Fitting a Minibinder to an MPN Domain Surface

A protein surface that mixes hydrocarbon side chains with amides and charges poses a chemical problem: a partner must cover the nonpolar parts without stranding polar groups away from water. Such is the site considered here, a helix and nearby loops of an MPN domain-containing protein from Chloroflexota. All structures and binding effects described are inferred by computation, and none is an experimental observation.

Target sequence: MEEKVLQVKRPLFQVMLEHLQAHYPLEACGILAGTANHACHMYVVDNSLNSPTAYKMDPQQQLQAMIDLEERGWEMVALFHSHPTGPERPSQADIAQAYYPASVYVIVSLADRDNPVVRGFYIENGRYHEVKINVE

Starting minibinder: RRRIILEFALPDFSRAELLELLQDVAEERGFEIVGDPEPVDDDPGSAMWRFEFDVDDESRRRR

Structure prediction before any mutation:
Amino acid sequence: MEEKVLQVKRPLFQVMLEHLQAHYPLEACGILAGTANHACHMYVVDNSLNSPTAYKMDPQQQLQAMIDLEERGWEMVALFHSHPTGPERPSQADIAQAYYPASVYVIVSLADRDNPVVRGFYIENGRYHEVKINVE
Amino acid sequence: RRRIILEFALPDFSRAELLELLQDVAEERGFEIVGDPEPVDDDPGSAMWRFEFDVDDESRRRR
Repeated sequence: MEEKVLQVKRPLFQVMLEHLQAHYPLEACGILAGTANHACHMYVVDNSLNSPTAYKMDPQQQLQAMIDLEERGWEMVALFHSHPTGPERPSQADIAQAYYPASVYVIVSLADRDNPVVRGFYIENGRYHEVKINVE
Repeated sequence: RRRIILEFALPDFSRAELLELLQDVAEERGFEIVGDPEPVDDDPGSAMWRFEFDVDDESRRRR
């Protein structure tokens, strides 16, 4: 199996964290776009559920983001969402709704808001495995 | 012009609802969808749809 690392520049990483923190205690989400596992752009996508324990990206905003990144010559390198009080790993719902096996699922636990825990995973066929995230 | 193939998961949408969503987005962004969306595979539990559209340099430069 090919081992992959998601690369994110620190300013983009901070913008992602700020977005997720601003929605606490609700789950929030978005998309990271780029090339060759390097994220260079973030799309904010509304959580249509308005829930602290579940998320679903707004379908129109998600589609617009995915089209926009393709028009710019990018790939959807990651989808991210927060767990305001939940674990640092994918929930069963996250696993069941992971339709994009080539993208990294970035999960940000805000259980300790002063020290967010950011982990990445590939999710496919009811399974997941961790991917290293390098903030540069 | 460049042809883009996009796969998109819509587990809660019918084909008709997907087409309506795609038309709304295409109109807003100023592109045309090529052909009809097709399911990605024959699995009736699959939520993935494939569609195609063309992009050009003039559209990107105006946006």

The 63-residue binder meets the site with two strands, a helix and adjoining loops. Mutations always belong to the binder, and each mutant is compared with its parent, the best design so far.

The first mutant combines F8I and A47G. Phe8, on the binder's first strand, touches target Pro59, Gln62, Leu63 and Met66, while loop residue Ala47 meets target Tyr99. Predicted binding is stronger, and this mutant becomes the parent. Ile8 keeps all those partners but Pro59, Gly47 makes no lasting contact, and binder Leu6 now reaches target Ile67. A compact, β-branched residue may let the strand settle closer, although the two mutations are not separated.

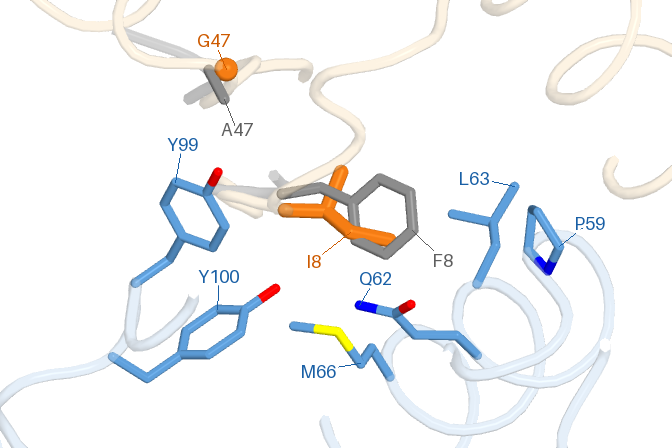
F8I and A47G near target Pro59, Leu63, Met66 and Tyr99, with old side chains gray, new ones orange and target residues blue. These views use one predicted model apiece and draw its polar contacts as dashes; the text follows the consensus of the predictions, so the two can differ.

R29L removes a helix arginine that forms salt bridges with target Asp68 and Glu71, and G30E alters a loop position outside the interface. The ranking is essentially unchanged, so the parent stays. Leu29 rests against target Gln64, suggesting that the salt bridges are replaceable.

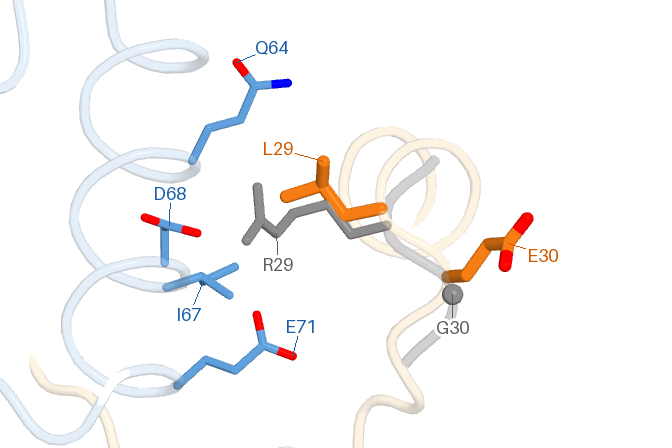
R29L and G30E with target Gln64, Ile67, Asp68 and Glu71.

Next come L6I, E7P and D12G. On the first strand, Leu6 contacts target Met66 and Ile67, and Glu7 grazes target Met66 and Tyr100; loop residue Asp12 pairs with target Lys56. The mutant ranks far worse. Ile6 adds target Glu70, but Gly12 loses the salt bridge. Proline, lacking a backbone NH, may also disrupt the strand.

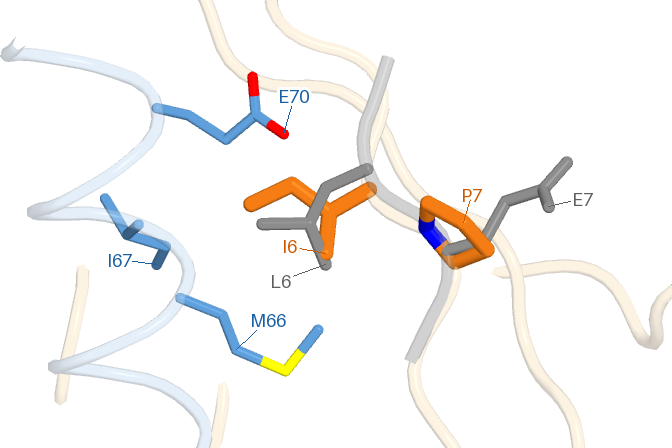
L6I and E7P with target Met66, Ile67 and Glu70.

L6I is then paired with L22R, which replaces a helix leucine lying against target Leu63. This combination ranks better and is carried forward. Ile6 spans target Leu63, Met66, Ile67 and Glu70, a wider footprint that may explain the gain, while Arg22 has no stable partner. The salt bridge from binder Asp12 disappears here too, making proline the likeliest cause of the preceding setback.

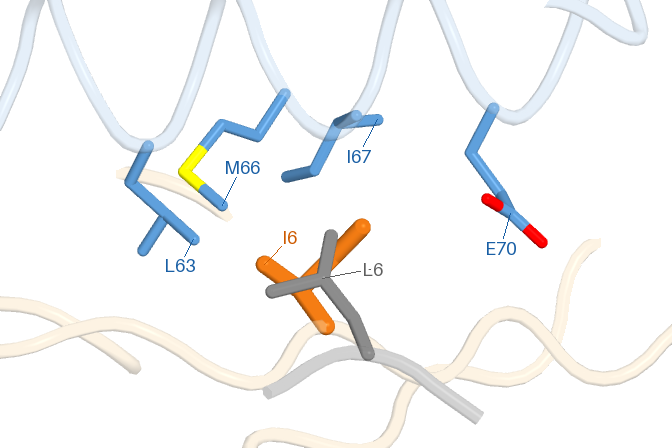
L6I with target Leu63, Met66, Ile67 and Glu70.

I6Y and F31Y place tyrosines at that strand position and at a loop position where Phe31 touches target Ile67. Predicted binding is much weaker. The complex cannot be modelled reliably, so crowding is only a conjecture.

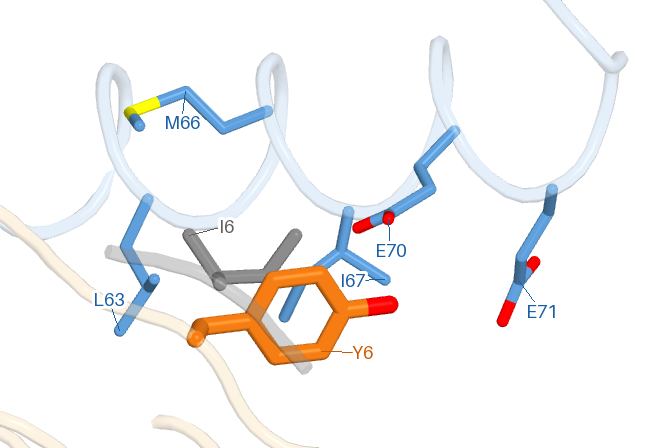
I6Y with target Leu63, Met66, Ile67, Glu70 and Glu71.

The same two residues are replaced in a mutant carrying I6W and F31Y. It also ranks far worse, again without a trustworthy bound structure. Large rings may not fit at binder position 6, but both mutants share F31Y, whose added hydroxyl could equally be responsible.

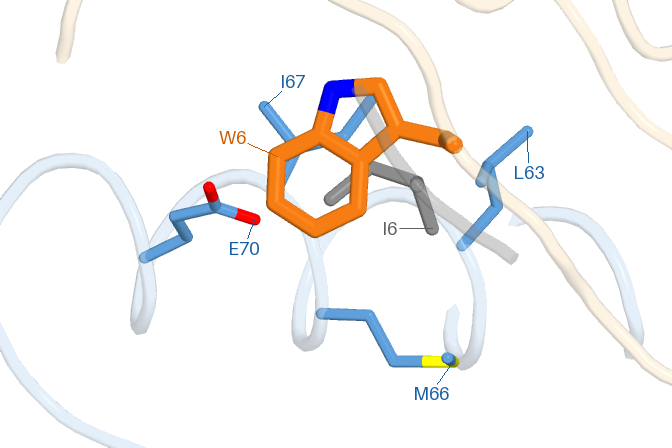
I6W with target Leu63, Met66, Ile67 and Glu70.

Another mutant joins A9Q, D24S and M48I. Strand residue Ala9 lies against target Tyr99 and Tyr100, its backbone hydrogen bonding to the latter. Helix residue Asp24 skims target Gln60, and Met48, on the second strand, meets target Tyr99. The result ranks worse. Gln9 gains a hydrogen bond to the backbone of target Gln97, Ser24 gains one to target Gln60, and Ile48 retains Tyr99. However, binder Ile6 and Pro11 lose target Glu70 and Tyr99, respectively. The new bonds, which compete with water, perhaps fail to repay the lost packing.

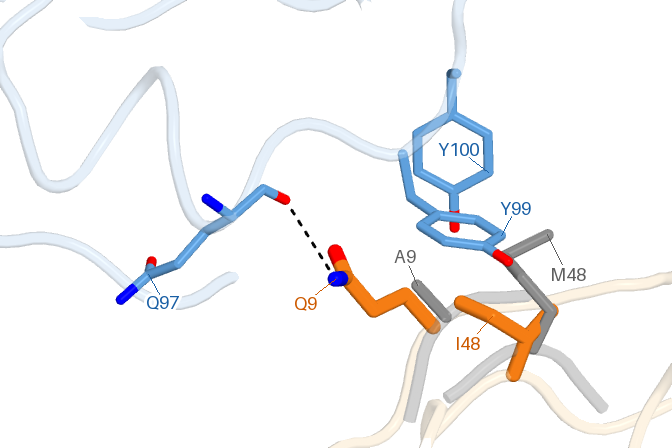
A9Q and M48I with target Gln97, Tyr99 and Tyr100.

E7L and V25A alter the peripheral Glu7 and a helix valine touching target Leu63 and Gln64. Predicted binding holds about level, and neither is kept. Leu7 remains marginal, and Ala25 still reaches Leu63. A new salt bridge from binder Arg29 to target Asp68 may offset the smaller side chain.

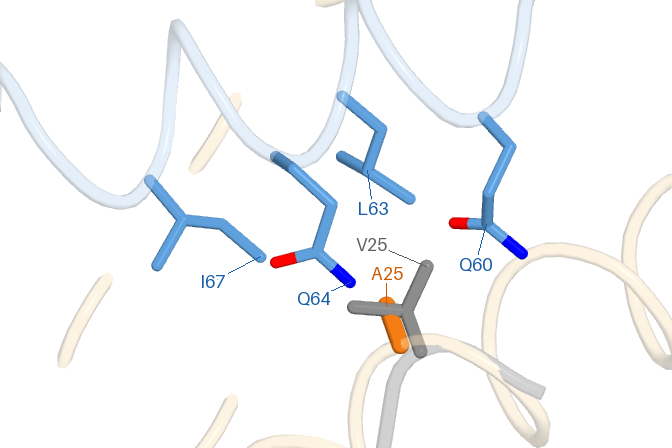
V25A with target Gln60, Leu63, Gln64 and Ile67.

R2Y, R29L and F31L arrive together. Strand residue Arg2 and helix residue Arg29 both pair with target Glu71; Arg29 also contacts target Gln64 and, like Phe31, target Ile67. The mutant ranks better and becomes the parent. Tyr2 hydrogen bonds to Glu71, both leucines cover Ile67, and Leu29 still touches Gln64. Binder Arg60 takes over the pairing with Glu71. Nonpolar cover with a charge partner preserved is a plausible explanation, though no single mutation can be credited.

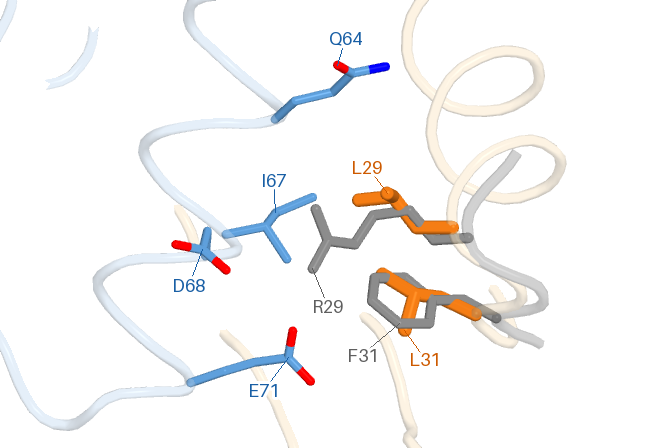
R29L and F31L with target Gln64, Ile67, Asp68 and Glu71.

I5S changes a strand residue that only brushes target Glu70, and E20Q a helix residue with no regular target partner. The ranking hardly moves, leaving the parent in place. Neither replacement adds a contact.

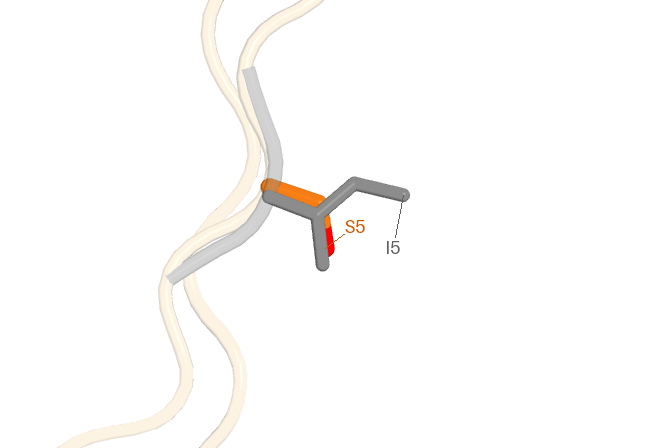
I5S, with no target residue near enough to show.

In the mutant with I6M and P11W, the original isoleucine spans the target helix from Leu63 to Glu70, and the loop proline touches target Tyr99. Predicted binding weakens. Met6 loses Glu70, whereas Trp11 adds target Lys56 and Gln97. Giving up a branched side chain and a rigid proline may cost more than those contacts return.

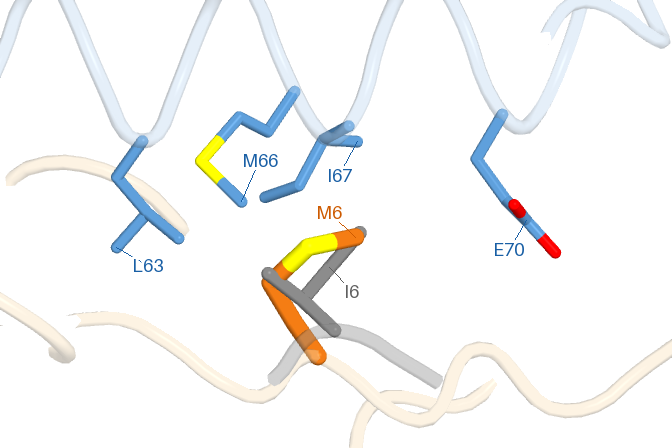
I6M with target Leu63, Met66, Ile67 and Glu70.

P11V replaces the same proline, while L21A shortens a helix leucine seated against target Pro59, Gln60 and Leu63. This pair ranks far worse. Val11 keeps target Tyr99 and adds a backbone hydrogen bond to target Lys56, but Ala21 scarcely reaches Gln60 and Leu63. A packing gap is the likely problem, although losing proline may contribute.

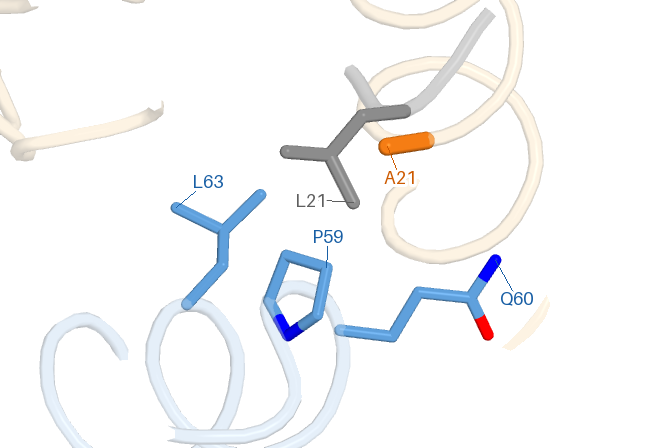
L21A with target Pro59, Gln60 and Leu63.

G35R, in a loop, and W49Y, on the second strand, affect residues without persistent target contacts. Predicted binding is much the same, and the parent is retained. Both new side chains stay out of the interface.

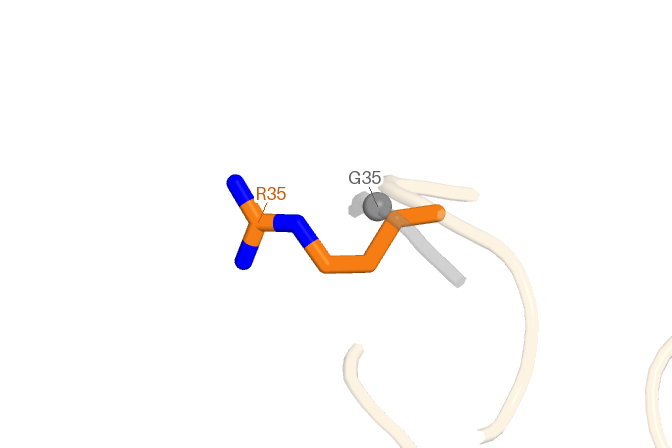
G35R, with no target residue close enough to appear.

I5S and G35R return alongside E7D, which shortens the glutamate grazing target Met66 and Tyr100. The mutant ranks about even with the parent and is set aside. Asp7 stays marginal and the others make no sustained contact, consistent with tolerant peripheral positions.

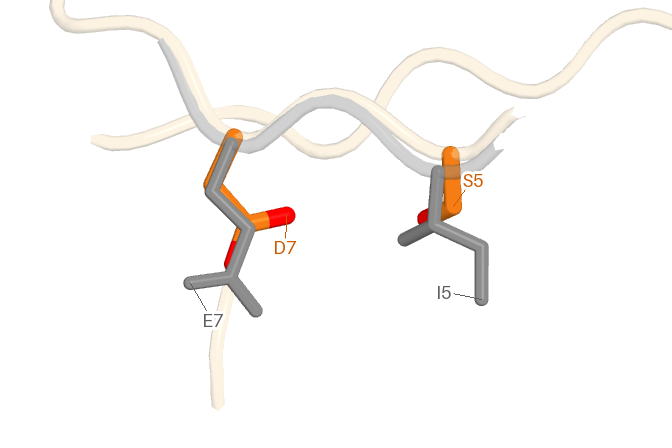
E7D and I5S, with no target residue within drawing range.

I8L and L21M change two residues that share target Leu63, with Ile8 also touching target Gln62 and Met66, and Leu21 target Pro59 and Gln60. Weaker binding is predicted. Leu8 loses Met66, and both Met21 and binder Phe51 lose Leu63. Since both replacements are hydrophobic, shape appears to matter here.

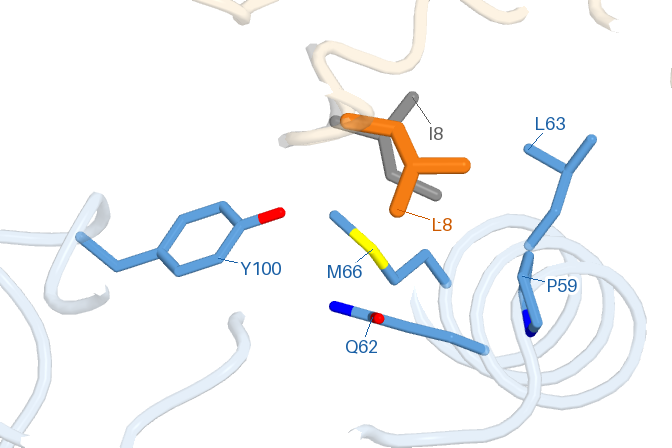
I8L with target Pro59, Gln62, Leu63, Met66 and Tyr100.

Y2H, L21H and V25D replace the tyrosine bonded to target Glu71 and two helix residues covering target Gln60 and Leu63. Predicted binding is far weaker. His2 keeps the hydrogen bond, but His21 disengages, and Asp25 leaves Leu63 while hydrogen bonding to target Gln60 and Gln64. Polar groups probably cannot substitute for the nonpolar cover over Leu63.

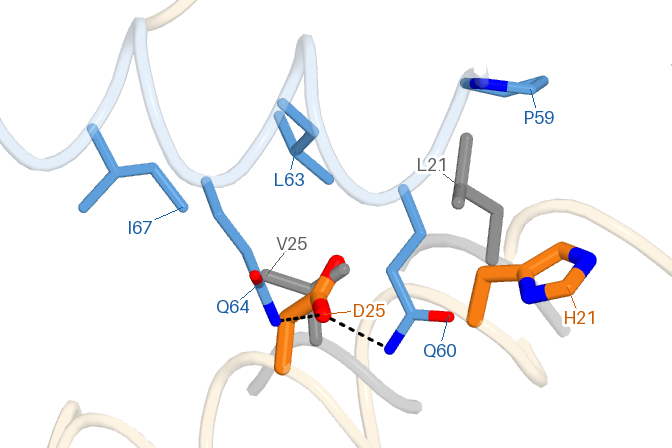
V25D and L21H with target Pro59, Gln60, Leu63 and Gln64.

P11L and M48F alter residues that both touch target Tyr99, with Met48 also reaching target Tyr100. The mutant ranks worse. Leu11 keeps Tyr99 and adds target Gln97, while Phe48 holds only Tyr100. A looser loop or a poorer fit against the tyrosines could account for this.

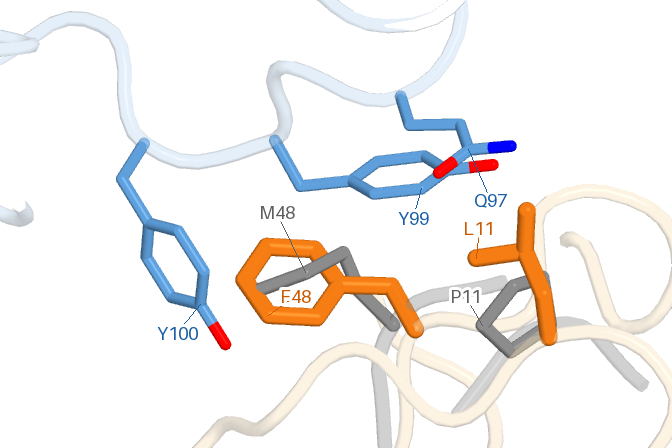
M48F and P11L with target Gln97, Tyr99 and Tyr100.

The best design overall therefore carries R2Y, L6I, F8I, L22R, R29L, F31L and A47G. It ranks far better than the start, and its interface is predicted with confidence.

Final sequence: RYRIIIEIALPDFSRAELLELRQDVAEELGLEIVGDPEPVDDDPGSGMWRFEFDVDDESRRRR

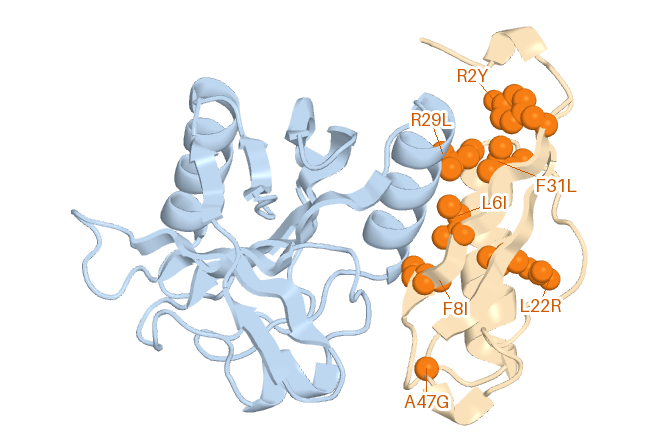
The final complex, with the target pale blue, the binder pale orange and side chains that differ from the start as orange spheres.

The predictions favor closely fitted nonpolar cover over target Leu63, Met66 and Ile67. On the binder, this means isoleucines at 6 and 8, leucine at 21, a small nonpolar residue at 25 and leucines at 29 and 31, supported by Phe51 and Phe53. Binder Tyr2 and Arg60 supply polar partners for target Glu71, while binder Ala9, Pro11 and Met48 meet the target's Tyr99 and Tyr100 loop. Binder positions 5, 20, 30, 35 and 49 tolerate the changes tried.

Because the mutations come in groups, the cautions are inferences. The predictions disfavor shrinking Leu21, making positions 21 and 25 polar, putting proline at 7, and combining a large ring at 6 with tyrosine at 31. They also suggest that extra hydrogen bonds at the rim are a poor exchange for packing against the target helix.